# Minibinder substitutions against a bacteriocin immunity protein

The target is a bacteriocin immunity protein from *Ligilactobacillus agilis*.

Target sequence: MTKITEAEIMNEVYDLILNANVTQDERAILVNFKDRVTAKNFANELMGLAAGLRQLGIKNLAAQKKMSPETSAFYKKIA

Starting binder: MLTEEERRERERALERYGRVFRRARRLQEEGRLTPEQNRRYSRAMGIIALAYQDPDAGSENDRRLLREVAEELERAA

All structures and binding outcomes here are computed predictions, not measurements.

## Round 1: Gln53Asp and Asn61Asp

Due to Gln53Asp and Asn61Asp, the predicted interaction is severely undermined. In the starting binder, Gln53 on helix 2 hydrogen-bonds to the backbone of target Lys65 and Met67 and packs against Lys66. Asn61 on helix 3 bonds to the backbone of target Ala79. Aspartate cannot donate hydrogen bonds as these amides can, which may matter, but the variant has no reliable pose to examine.

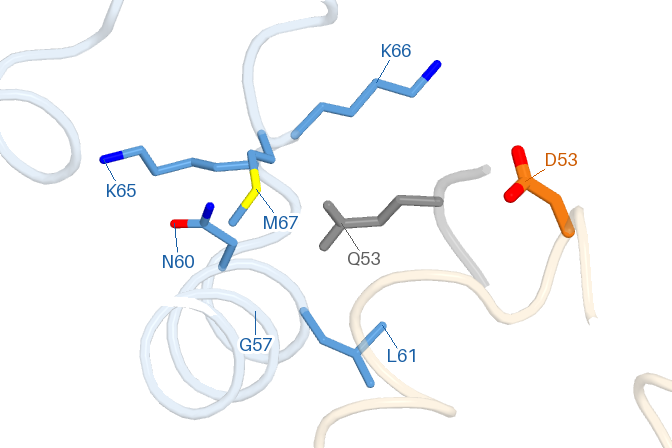
Gln53Asp overlaid on the earlier pose near target Lys65, Lys66 and Met67, with the old side chain gray, the new one orange and target residues blue. Only one of the repeated predictions is pictured each time, with dashes for its possible hydrogen bonds; the discussion ignores those that don't recur across predictions.

## Round 2: Ser59Val

Once Ser59Val is introduced, the modelled interaction weakens sharply. The binder's loop serine rests against target Ala79 and hydrogen-bonds to its backbone. Valine replaces the hydroxyl with branched hydrocarbon, and no dependable pose emerges, suggesting that this site needs a small polar group.

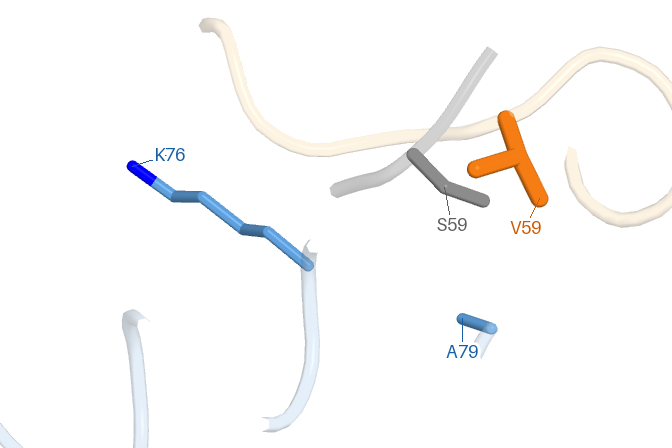
Ser59Val beside target Lys76 and Ala79.

## Round 3: Met45Ile, Gly46Ala and Ala49Gly

Met45Ile, Gly46Ala and Ala49Gly together are predicted to make a far poorer binder than the running best. On helix 2, Ala49 fits against target Gly57, Ile58 and Leu61, while Met45 and Gly46 only graze that helix. Glycine removes the packing methyl and tends to loosen helices, but without a credible pose the three effects cannot be separated.

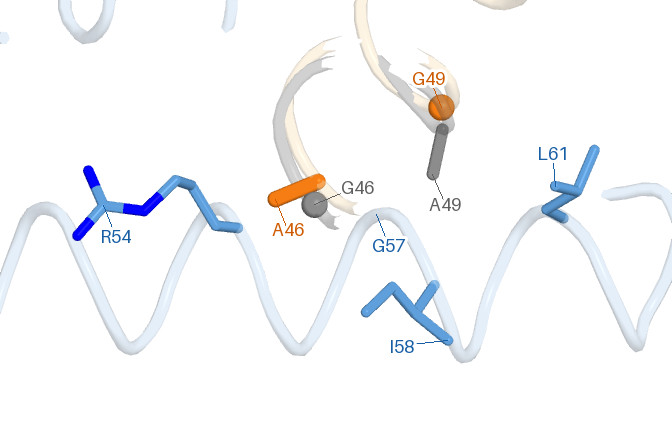
Ala49Gly and Gly46Ala overlaid on the earlier pose near target Arg54, Gly57, Ile58 and Leu61.

## Round 4: Ala49Ser and Ala57Glu

Due to Ala49Ser and Ala57Glu, predicted binding falls steeply. Serine brings a hydroxyl to the binder's nonpolar contact with target Ile58 and Leu61. Glutamate adds length and charge where the loop's Ala57 brushes target Ser72, Tyr75 and Lys76. Either could be responsible, and the variant's placement is uncertain.

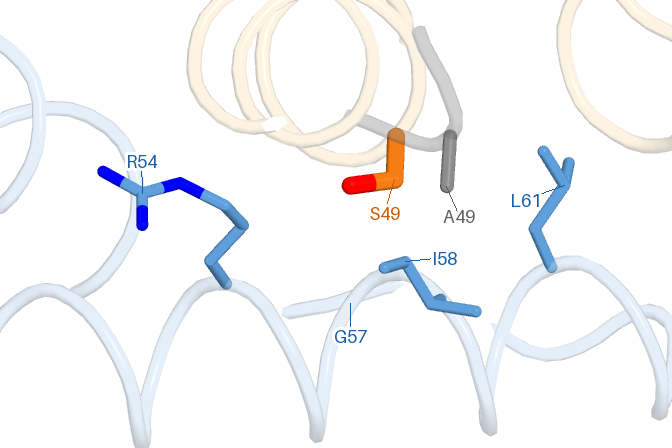
Ala49Ser beside target Arg54, Gly57, Ile58 and Leu61.

## Round 5: Tyr52Gln

Once Tyr52Gln is introduced, the predicted interaction persists essentially unaltered. Glutamine on helix 2 packs against target Leu61 as tyrosine does, so the ring appears unnecessary. Binder Asn61 loses its bond to target Ala79 without evident cost. The starting design remains the running best.

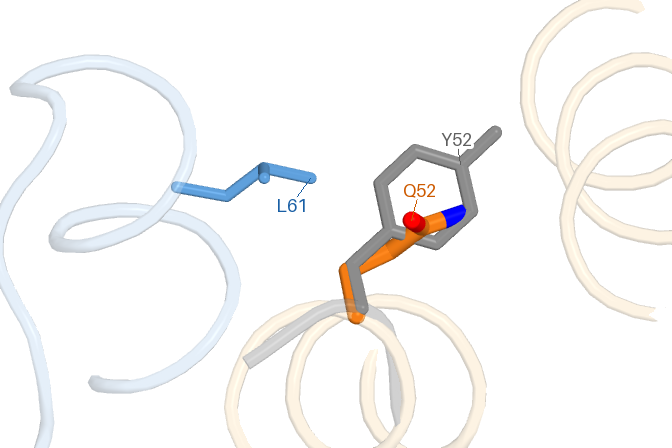
Tyr52Gln beside target Leu61.

## Round 6: Asn61Glu

Asn61Glu in the binder gives poorer predicted binding than the running best. Glutamate makes no lasting target contact, giving up the bond to Ala79, and binder Asp62 stops packing against target Tyr75. Since that bond seems dispensable in round 5, negative charge near the target's C-terminus may be the larger problem.

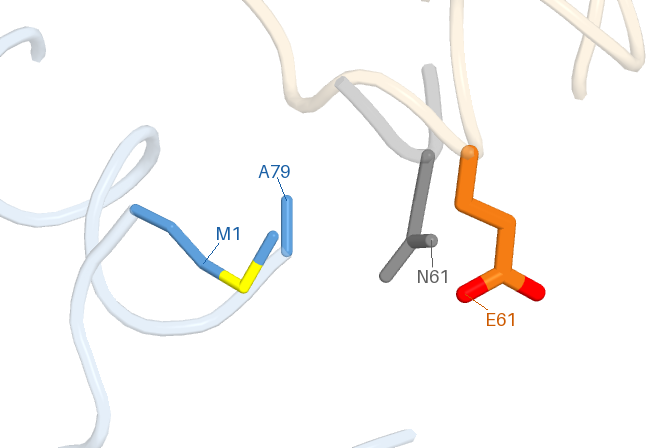
Asn61Glu near target Met1 and Ala79.

## Round 7: Ile47Ser, Ala49Ser and Asp54His

Due to Ile47Ser, Ala49Ser and Asp54His, the modelled interaction is badly undermined, with no convincing pose. In the running best, Ile47 lightly touches target Arg54 and Tyr75, and the loop's Asp54 grazes target Ser72. Both serines make helix 2 less hydrophobic. Ala49Ser is shared with round 4, making it a suspect, though it is never tested alone.

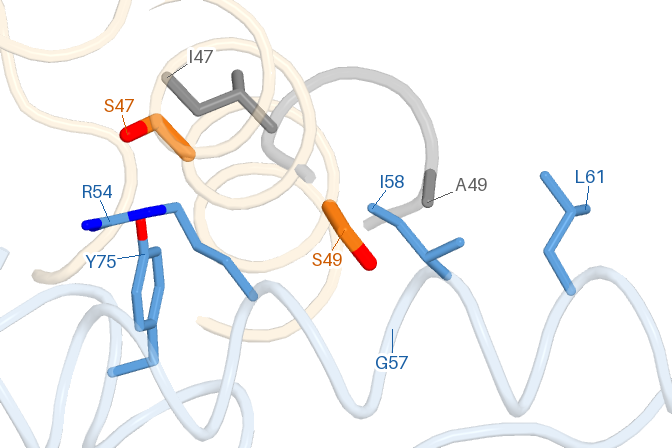
Ala49Ser and Ile47Ser overlaid on the earlier pose near target Arg54, Ile58, Leu61 and Tyr75.

## Round 8: Arg43Ala and Gln53Asn

Once Arg43Ala and Gln53Asn are introduced, the predicted interaction strengthens. Alanine on helix 2 keeps contact with target Arg54 while removing a nearby positive charge, plausibly relieving repulsion. Binder Ile47 now packs against that arginine too. Asn53 lies against target Lys66 and Met67 and retains the Met67 backbone bond, although the bond to Lys65 disappears, as does binder Asn61's to Ala79. The pair shares the credit and is carried forward.

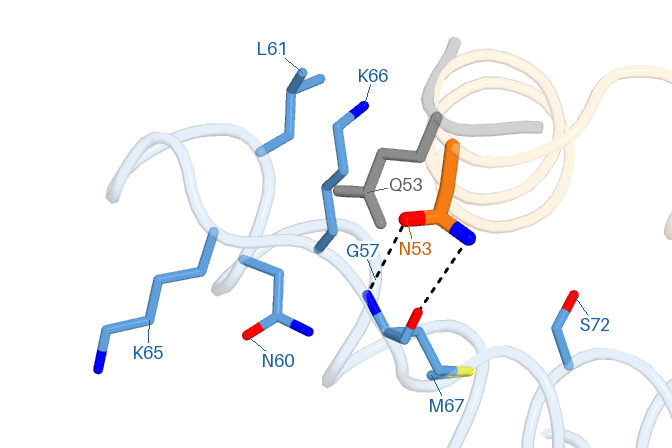
Gln53Asn beside target Lys65, Lys66 and Met67.

## Round 9: Glu15Arg, Tyr52Lys and Asn53Gln

With Glu15Arg, Tyr52Lys and Asn53Gln, this is expected to be a better binder than the running best. Position 15 on helix 1 makes no stable target contact before or after. Lys52 keeps the packing against target Leu61, presumably through its methylenes. The restored Gln53 touches target Lys66 but lacks asparagine's Met67 contacts in this model. These contacts do not explain the gain. All three substitutions are kept.

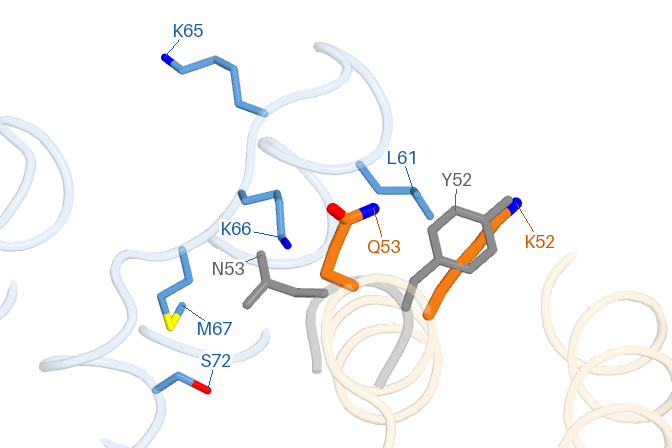
Asn53Gln and Tyr52Lys near target Leu61, Lys66 and Met67.

## Round 10: Leu50Phe

Due to Leu50Phe, predicted binding is greatly reduced. Leu50 on helix 2 nestles among target Arg54, Met67 and Tyr75. Phenylalanine keeps those neighbors and reaches target Leu53, but binder Ile47 loses its packing against Arg54, and Ala49 against Ile58. The larger ring seems to prop the helices apart.

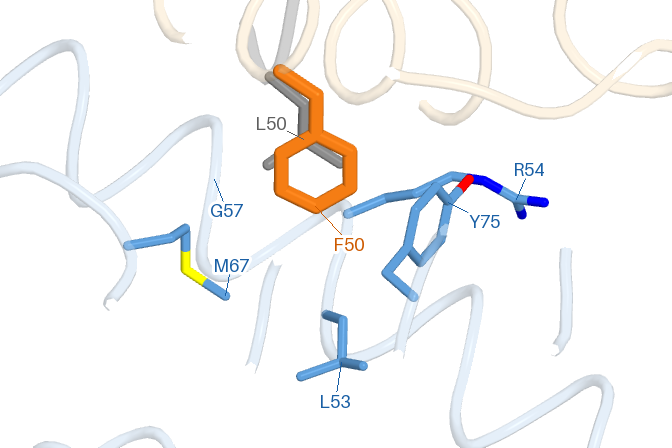
Leu50Phe among target Leu53, Arg54, Met67 and Tyr75.

## Round 11: Ile47Tyr

Once Ile47Tyr is introduced, the modelled interaction weakens greatly. Isoleucine packs against target Arg54, whereas tyrosine hardly meets it. Binder Phe21 and Met45 lose their packing against target Leu61 and Ile58, respectively, and Ser59 loses its bond to Ala79. Such scattered losses suggest that the ring shifts the whole binder.

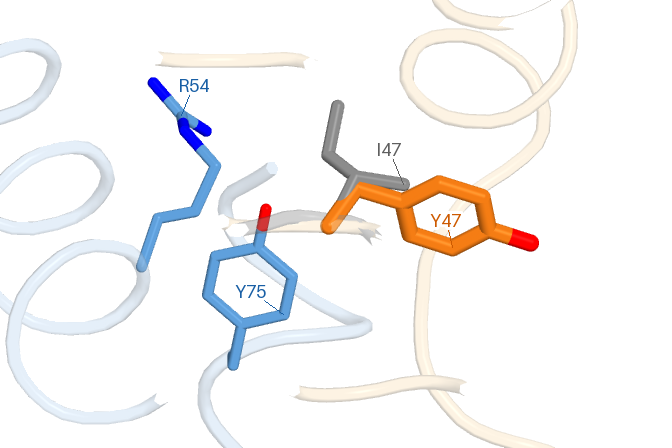
Ile47Tyr near target Arg54 and Tyr75.

## Round 12: Ala57Val

Ala57Val in the binder is predicted to improve binding over the running best. Where alanine only skims the surface, valine packs against target Tyr75 and Lys76. Binder Asp54 gains a hydrogen bond to target Ser72 and a salt bridge with Lys76. These gains apparently outweigh the loss of binder Asp56's backbone bond to Lys76 and of packing by Ser59 and Asp62. Val57 joins the running best.

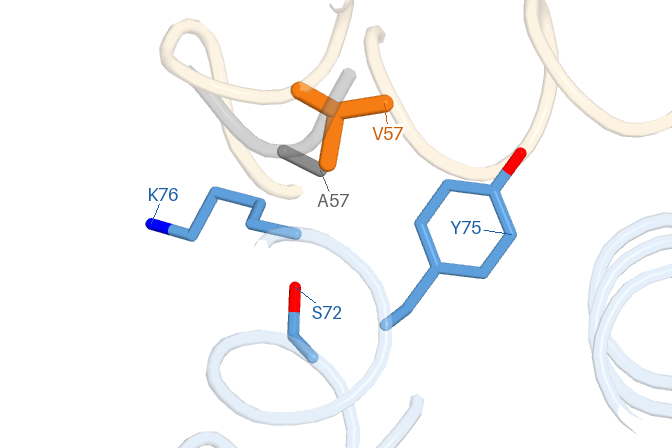
Ala57Val beside target Ser72, Tyr75 and Lys76.

## Round 13: Asn38Asp

With Asn38Asp, the predicted interaction is largely undisturbed. Neither side chain at this helix 2 position makes sustained contact with the target, probably explaining why the added charge matters little. The substitution is not kept.

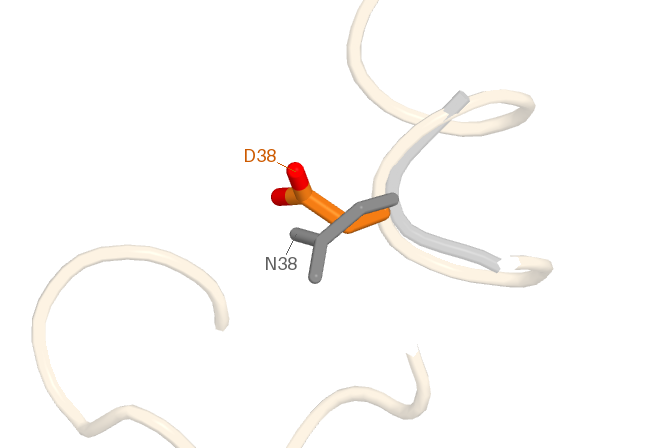
Asn38Asp, with no target residue close enough to draw.

## Round 14: Met1Pro, Phe21Tyr and Leu50Phe

Once Met1Pro, Phe21Tyr and Leu50Phe are introduced, predicted binding weakens. Binder position 1 stays out of contact. On helix 1, Tyr21 keeps phenylalanine's contact with target Leu61 but loses Ile58. Phe50 reaches target Leu53 and Ser72 while leaving Gly57. Binder Asp56 and Asp62 regain their earlier contacts, but Ile47 loses target Arg54, Asp54 its Ser72 bond, and Val57 its Tyr75 packing. This fits the crowding inferred in round 10, though the other substitutions may contribute.

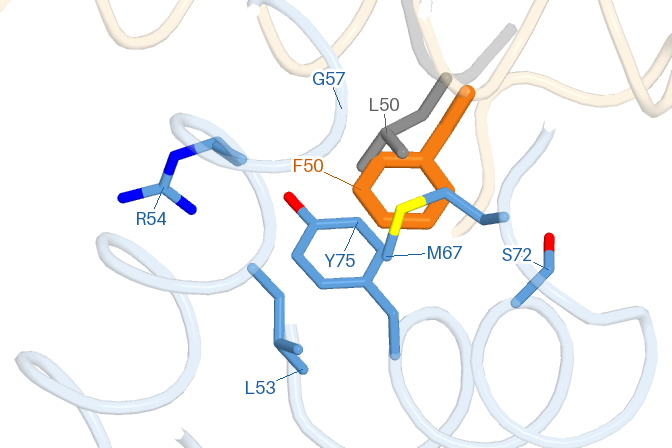
Leu50Phe among target Leu53, Arg54, Met67, Ser72 and Tyr75.

## Round 15: Gly46Glu, Ile47Glu and Asp62Asn

Gly46Glu, Ile47Glu and Asp62Asn are expected to yield a much poorer binder than the running best, and no trustworthy pose results. Glutamates might seem suited to target Arg54, but one adds bulk at a close approach and the other replaces hydrophobic packing. Asn62 on helix 3 may also weaken aspartate's hydrogen bond to target Tyr75. The individual effects are unresolved.

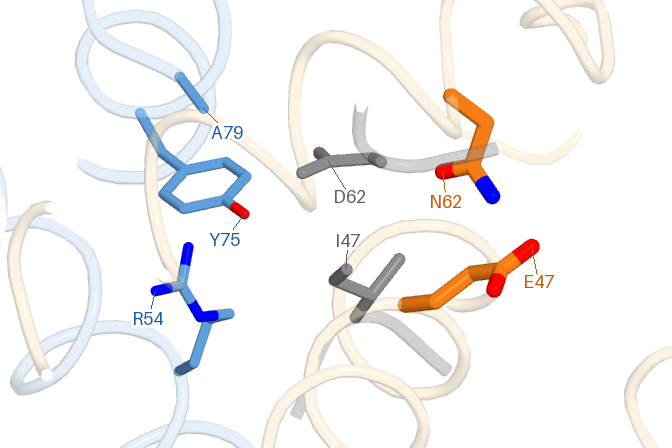
Asp62Asn and Ile47Glu overlaid on the earlier pose near target Arg54, Tyr75 and Ala79.

## Round 16: Ser42Glu and Leu50Glu

Due to Ser42Glu and Leu50Glu, the predicted interaction is heavily undermined. Binder Ser42 only brushes target Gln55 and Ile58, whereas Leu50 sits among Arg54, Gly57, Met67 and Tyr75. Burying a charge there is the likelier cause, though neither substitution is isolated and the variant cannot be placed reliably.

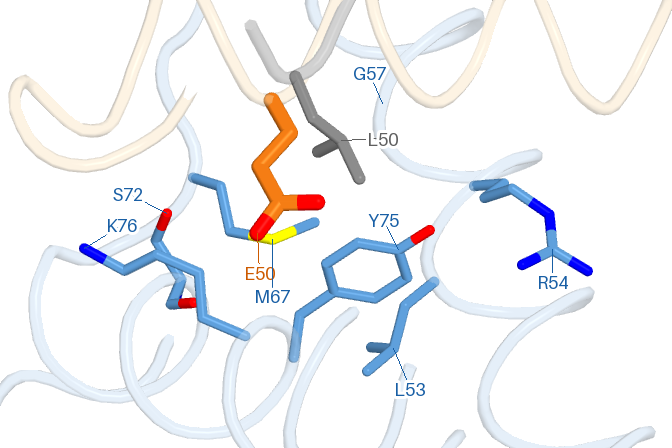
Leu50Glu overlaid on the earlier pose among target Arg54, Gly57, Met67 and Tyr75.

## The final design

The overall best is the round 12 design, which differs from the start by Glu15Arg, Arg43Ala, Tyr52Lys and Ala57Val. It is predicted to bind far better, with a confidently modelled interface.

Final binder: MLTEEERRERERALRRYGRVFRRARRLQEEGRLTPEQNRRYSAAMGIIALAKQDPDVGSENDRRLLREVAEELERAA

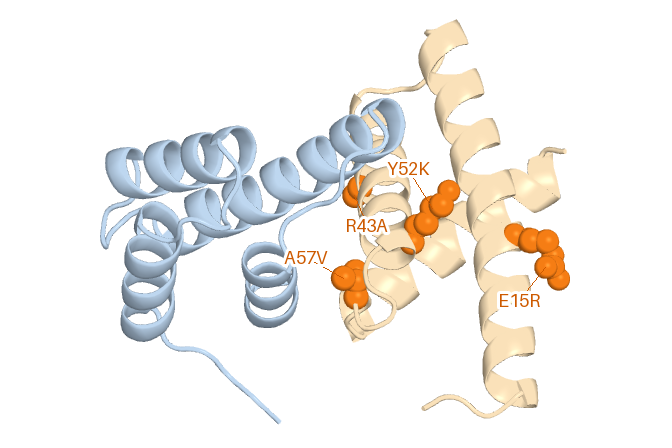
The final complex, with the target pale blue, the binder pale orange and side chains differing from the start as orange spheres.

## What the target favors

The predictions favor compact, nonpolar side chains on binder helix 2: Ile47 against target Arg54, Ala49 against Gly57, Ile58 and Leu61, and Leu50 reaching Met67 and Tyr75. Binder Phe21 and Met45 extend the packing around target Ile58. Position 52 is permissive, with tyrosine, glutamine and lysine all contacting target Leu61.

Beyond this core, they favor an amide at binder position 53 for the target's Met67 backbone, and valine at 57 against Tyr75 and Lys76. Binder Asp54 pairs with target Ser72 and Lys76, Ser59 with the Ala79 backbone, and Asp62 with Tyr75.

Single substitutions argue against tyrosine at binder position 47, phenylalanine at 50, valine at 59 and glutamate at 61. Combined substitutions suggest, less firmly, avoiding positive charge at 43, polar residues at 47, 49 and 50, and added bulk at 46.